# Fitting a nanobody to a YolD-like protein

How can a binder cover exposed hydrophobic side chains while satisfying the polar groups between them? This is the problem posed by our target, a YolD-like family protein from Flavobacteriales, at a site built from a helix, neighbouring strands and their loops.

Target sequence: MKTTTLAGTPTLIQKEDIPNLRFPKEPLQRSKDEQSILRKTLRDSMVLGNIHHRKIRIVFQDEEGIKEVRTTIWAADDRFIVLKKGVSIPVDRVVEITF

Starting nanobody (VHH): QVQLVESGGGLVQPGGSLRLSCAASGFPFSSPSVIYSGWFRQAPGQGLEAVAAIFNRGGSIYYADSVKGRFTISRDNSKNTLYLQMNSLRAEDTAVYYCAAVILIYDEELELELYWGQGTLVTVSS

The two are predicted to dock like this:
């Protein structure tokens, strides 16, 4: 299924640029079902990154708009996703993860 | 029950040194189930950053570019303790430092768990 957002196409950035971003404190709105799906997706992403060394696509929203990175996940919990090279994204700002 | 306990943080002047320790219980750091163990840090108002890690498969070691040549990660398996030797400390190294491990919990269905310590504060200030 393809979805086009009104906010436009995510801006592809490098993971090394993430520390320069600012994230609003307000979490993105998610239903209980969406939160459960995200939790499982994060667990699967850790296996893909640590066991299979596969890159994934992470779409997220900082204060400027929607961005994406394509990299591997080293660690994830309810608060942060830690990527290869050690940078992190707040889980509360994640829009979509695709393999 | 898995537990990680950090110690060794404190106040230090620029150019100084500290050694952080992380004692693990409930699992051995040397277990093949451990994917990696390492140190993360979070400066005030910043996101979490991986500082150094030992990957059990292959024995490789990761360092963040900002700490290469100044920090050394090591592990004493007989004491089940992970160390971070921090030399030539700078103000930008000020952060809460967390010990962490990523552990394989379930072989038939691959599940990884991330465990954190409570953190130890390092302040680098003149």

Numbering runs sequentially along each chain, without an antibody scheme. Every structure and every shift in binding here comes from computation, not from experiment. Each round mutates the parent, the best nanobody so far, which stays in place unless a variant ranks higher.

## CDR2 on the strands, CDR3 on the helix

We begin with Y62->G in CDR2. The tyrosine rests against target W74 and K85 and hydrogen bonds to the K85 backbone. Predicted affinity falls. The variant cannot be placed reliably, but glycine presumably leaves both target side chains uncovered.

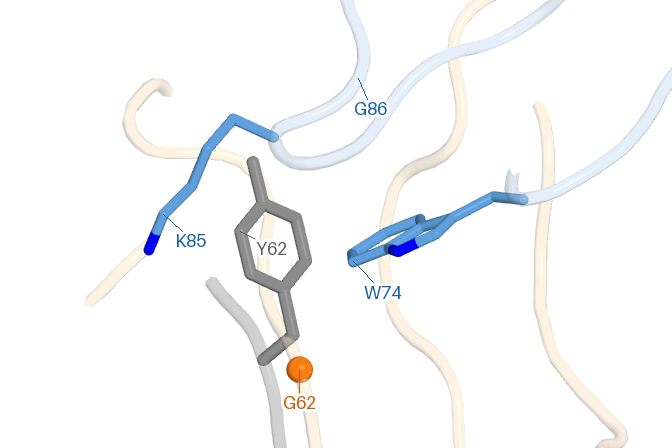
Y62->G, with the old side chain in gray, the new residue in orange, and target W74, K85 and G86 in blue. Here and below, any dashes link polar atoms that lie close in one sampled model; only those that persist from model to model count as bonds in the text.

L112->Y changes a CDR3 leucine that lies against M46, V47 and N50 of the target helix. Predicted affinity decreases sharply. No dependable complex emerges, and the ring may be too bulky for this spot.

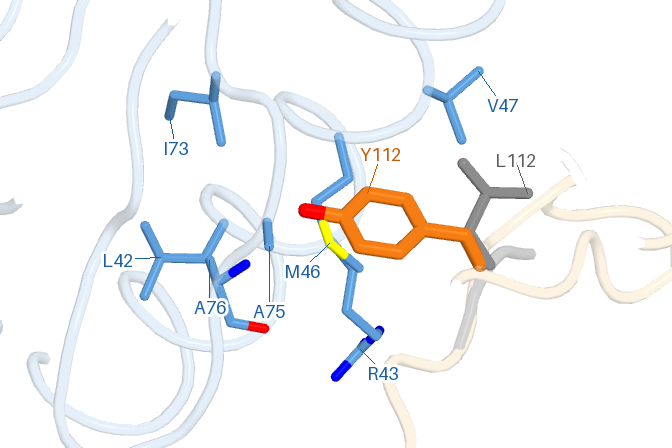
L112->Y, overlaid on the parent's pose, with target L42, R43, M46, V47, I73, A75 and A76.

L112->P replaces the same helix-facing leucine, and the variant ranks far lower. Its binding geometry is uncertain. Proline has little reach and restricts the backbone, so it could distort the loop.

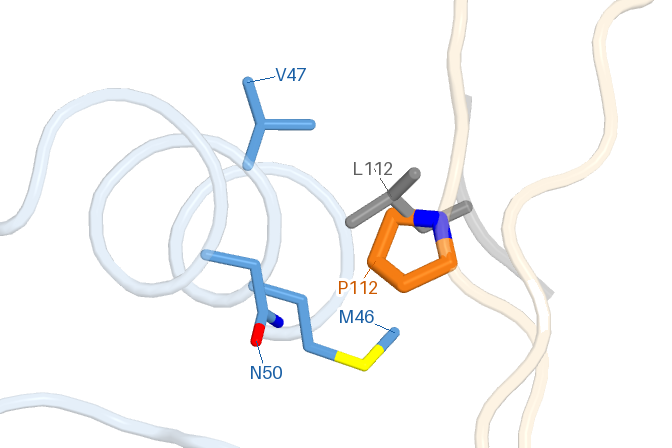
L112->P beside target M46, V47 and N50.

L112->H puts an imidazole where leucine meets the helix. This is predicted to be severely damaging. There is no trustworthy pose to inspect, but a flat, polar ring probably suits target M46 and V47 poorly.

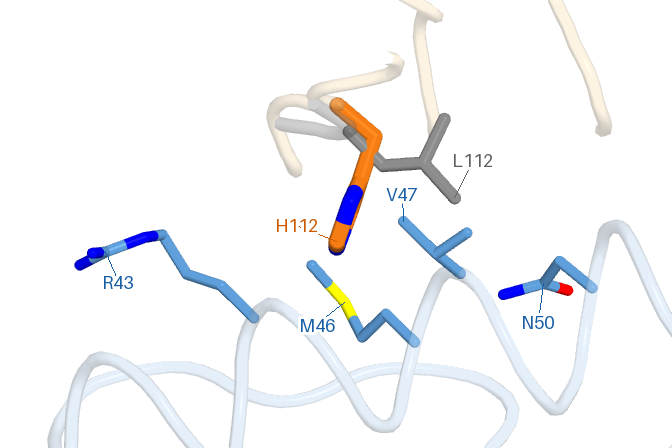
L112->H, overlaid on the parent's pose, with target R43, M46, V47 and N50.

Y62->N exchanges the ring on target W74 and K85 for a small amide. By the model, this variant is less likely to bind, and its placement is unresolved. Asparagine can hydrogen bond, but probably cannot replace the ring's packing surface.

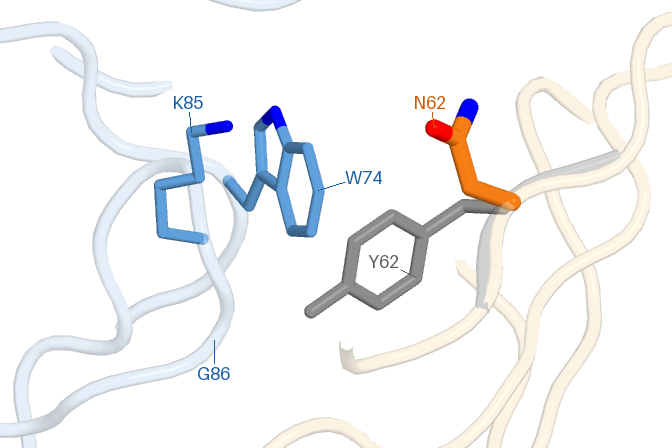
Y62->N, overlaid on the parent's pose, with target W74, K85 and G86.

## Around the target's alanines and tryptophan

L114->W alters a CDR3 leucine that touches target A75 and A76. Predicted affinity rises, and the variant becomes the parent. Tryptophan keeps those contacts and extends to target D77, F80 and V82. The small alanines seem to leave room for a broad ring.

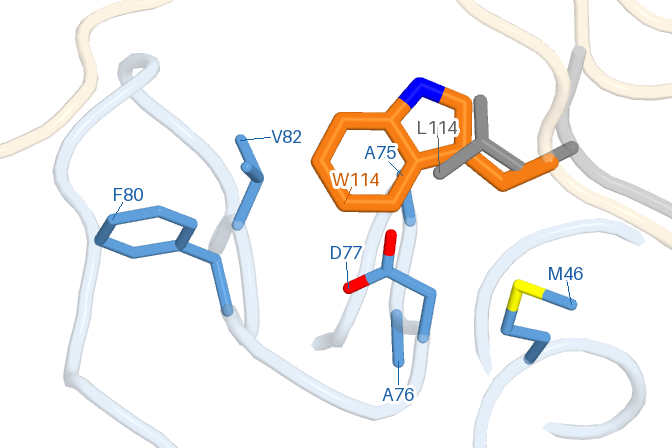
L114->W among target M46, A75, A76, D77, F80 and V82.

Y62->W enlarges the ring that meets target W74 and K85. The mutation is predicted to be advantageous and is carried forward. The hydrogen bond to the target backbone disappears, while packing spreads to target G86. Aromatic surface appears to be worth more here than that bond.

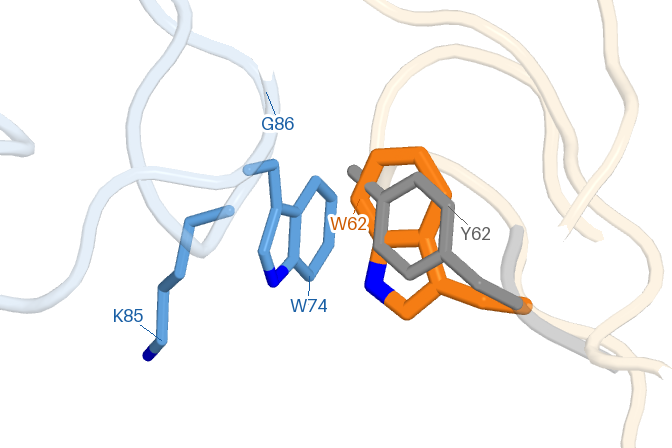
Y62->W beside target W74, K85 and G86.

V102->Y acts on a CDR3 valine in contact with target M46. Predicted affinity falls steeply, and the model finds no convincing arrangement. Crowding by the much larger side chain is a plausible cause.

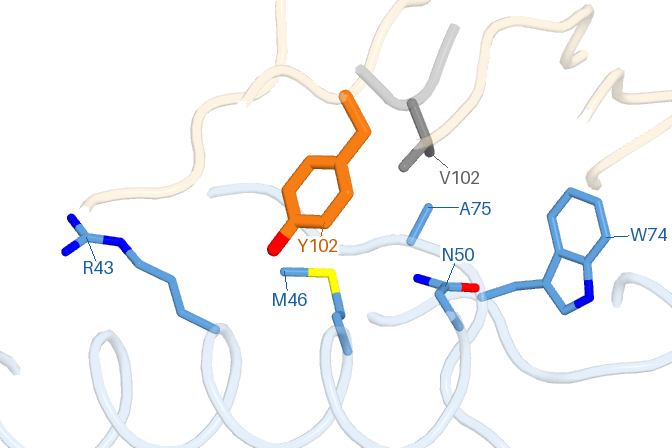
V102->Y with target R43, M46, N50, W74 and A75.

## The helix face and the CDR2 contact

L110->V shortens a CDR3 side chain resting on target V47. The change is predicted to be tolerated, without a clear gain, so the parent keeps leucine. Valine still reaches V47, which likely explains the tie.

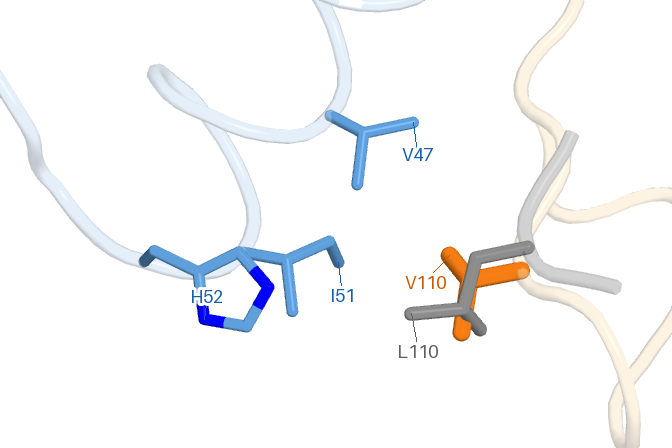
L110->V near target V47, I51 and H52.

W62->Q substitutes a flexible amide for the indole covering target W74, K85 and G86. The variant ranks far lower and has no reliable pose. As with asparagine, a polar side chain seems a poor substitute for an aromatic face.

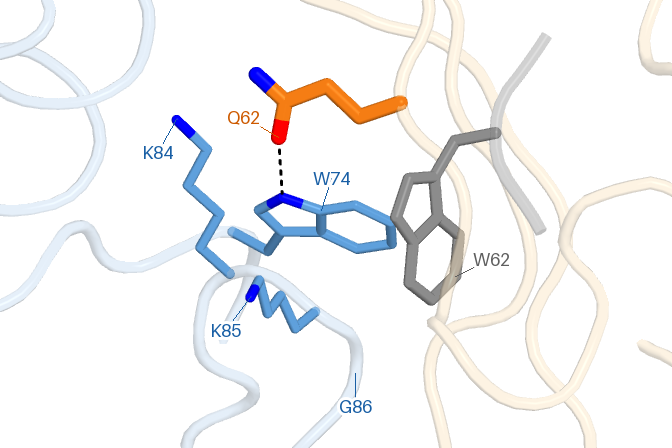
W62->Q with target W74, K84, K85 and G86.

L112->W brings an indole to the leucine's place against target M46, V47 and N50. Binding becomes much less likely, by the model. The geometry is unsettled, but the tyrosine, histidine and tryptophan results together suggest that aromatic rings do not fit here.

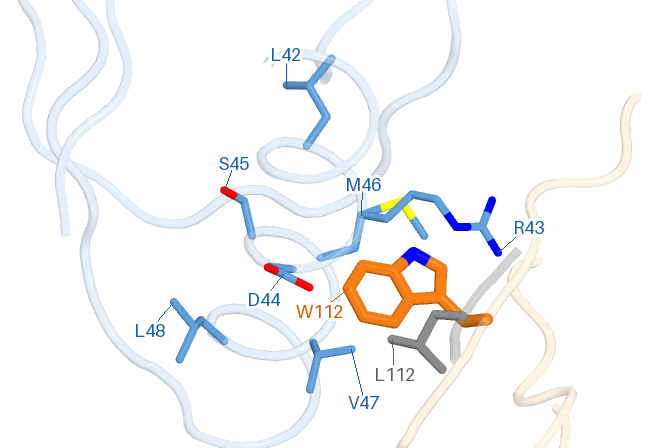
L112->W, overlaid on the parent's pose, with target residues L42 through L48.

L110->G removes the side chain that leans on target V47. Predicted affinity decreases. Glycine only grazes V47, so lost hydrophobic contact is the likely cost, perhaps along with a floppier loop.

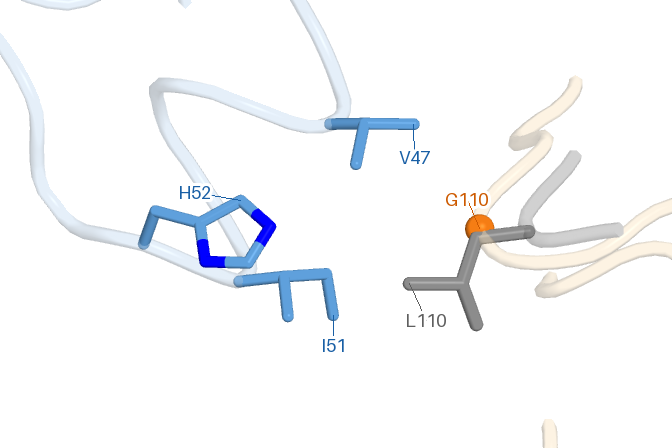
L110->G near target V47, I51 and H52.

L112->V trims the leucine on target M46, V47 and N50. Predicted affinity is about unchanged, and leucine stays. Valine holds these contacts and adds target I51, but binder L110 leaves target V47 and binder W116 leaves target F80. A compact aliphatic group apparently fits, with gains and losses that may cancel.

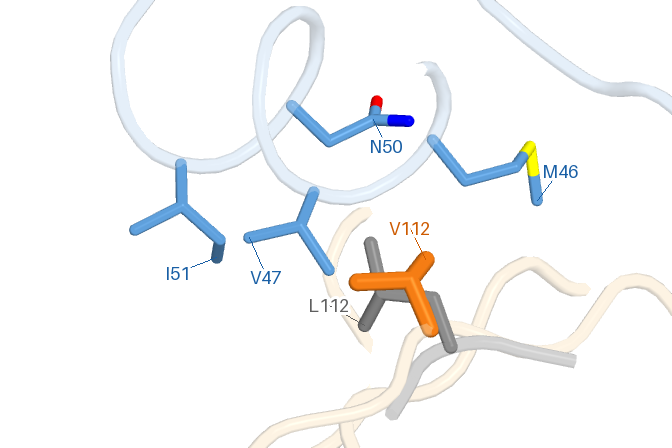
L112->V against target M46, V47, N50 and I51.

## From CDR1 across the strands

Y36->H changes a CDR1 tyrosine that lies against target W74 and hydrogen bonds to its backbone. Predicted affinity increases greatly, making this the new parent. Histidine preserves both interactions and adds a hydrogen bond to target N50, while binder V102 gains contact with target A75. The smaller ring, with its two nitrogens, seems well spaced to link the target's helix and strand.

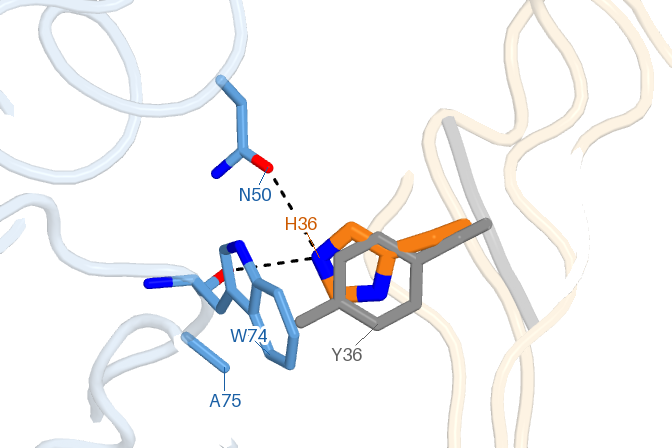
Y36->H with target N50, W74 and A75.

W114->V shrinks the residue spanning target A75, A76, D77, F80 and V82. This variant ranks lower. Valine touches only target M46 and A75. In addition, binder V102 loses target A75, and binder W116 loses target R79 and F80. The indole may therefore both cover surface and help position its neighbours.

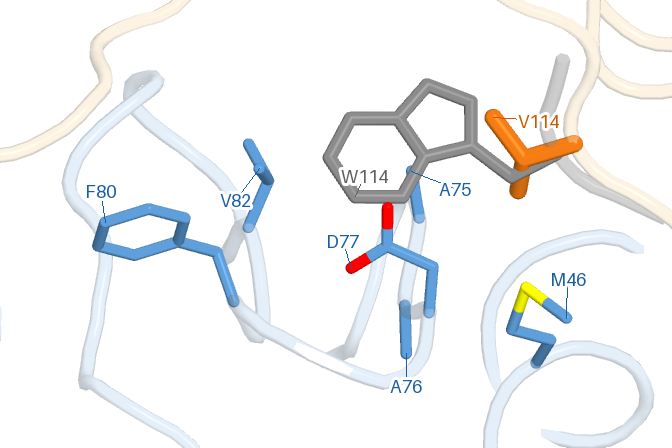
W114->V among target M46, A75, A76, D77, F80 and V82.

F55->T replaces a CDR2 phenyl ring that sits against target W74. The mutation is predicted to be damaging. Threonine makes no lasting contact with the target, and binder H36 loses its hydrogen bond to the W74 backbone. The phenyl ring probably helps keep this cluster seated.

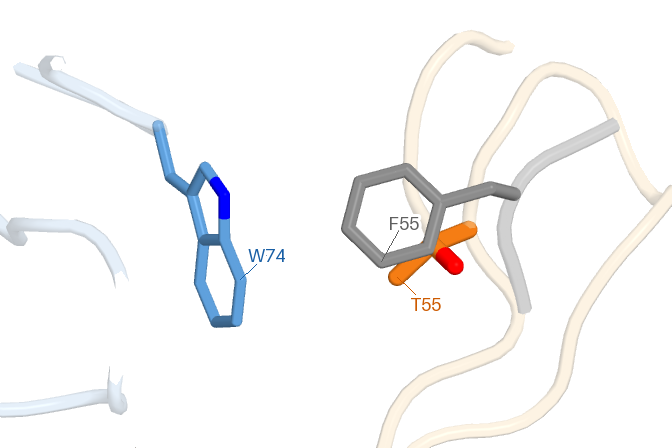
F55->T beside target W74.

## Near the target's basic residues

W62->D places a carboxylate where the indole meets target W74, K85 and G86. Predicted affinity falls a long way. Only the W74 contact survives, and no salt bridge forms with K85. Lost packing and the cost of taking a charge partly out of water could both contribute.

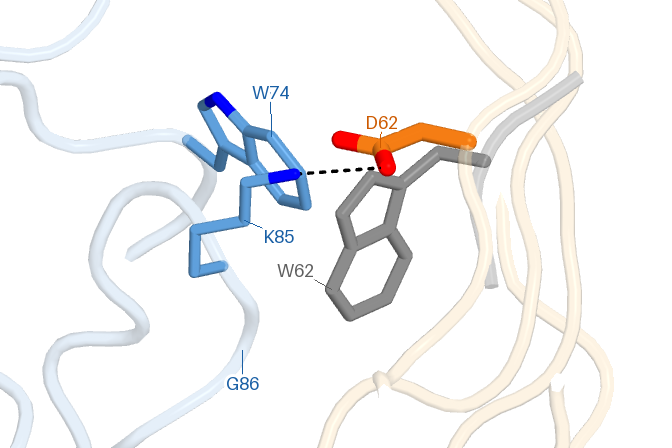
W62->D with target W74, K85 and G86.

E111->K reverses the charge of a CDR3 residue that has no persistent target contact. The variant ranks about level with the parent, so glutamate is retained. The lysine lies near the positive charge of target R43, yet no clear penalty appears, a result the contacts do not explain.

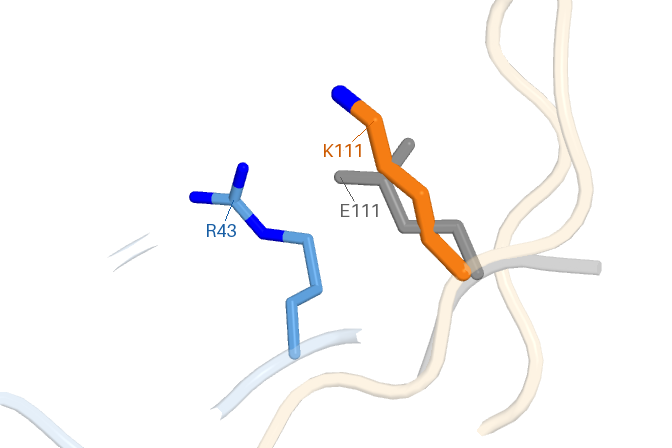
E111->K near target R43.

## The whole interface

The best design combines Y36->H + Y62->W + L114->W, and its predicted affinity is far higher than that of the starting nanobody.

Final sequence: QVQLVESGGGLVQPGGSLRLSCAASGFPFSSPSVIHSGWFRQAPGQGLEAVAAIFNRGGSIWYADSVKGRFTISRDNSKNTLYLQMNSLRAEDTAVYYCAAVILIYDEELELEWYWGQGTLVTVSS

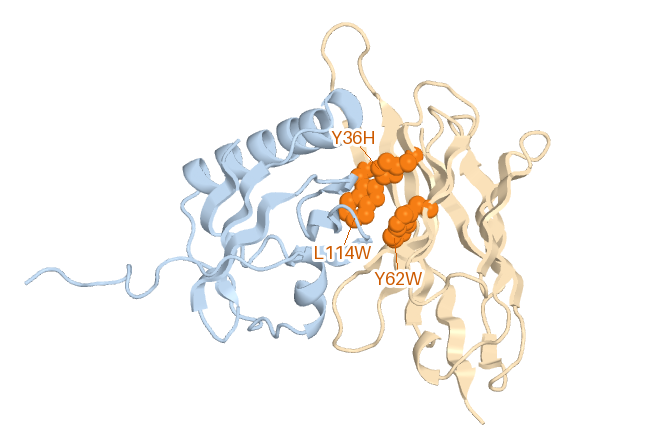
The final complex, with the target in pale blue, the binder in pale orange, and side chains that differ from the start as orange spheres.

In this confidently modelled complex, binder framework residues L48 and A50 make backbone hydrogen bonds to target S88 and G86, respectively. Binder E113 forms a salt bridge with target R43, and binder W116 hydrogen bonds to target D77. No round mutates these positions, so their importance is untested.

Over the target's strands, the predictions favor broad aromatic side chains on the binder: tryptophan at 62 and phenylalanine at 55 around target W74, and tryptophan at 114 across the alanines toward target F80 and V82. At binder position 36 they favor histidine, which hydrogen bonds to both target N50 and the W74 backbone.

Along the helix, they favor modest aliphatic side chains, with leucine or valine at binder positions 110 and 112, and valine over tyrosine at 102. Either charge is tolerated at 111. The predicted liabilities are aromatic rings or proline at 112, glycine, amides or aspartate at 62, and side chains too short to maintain the packing at 55, 110 or 114.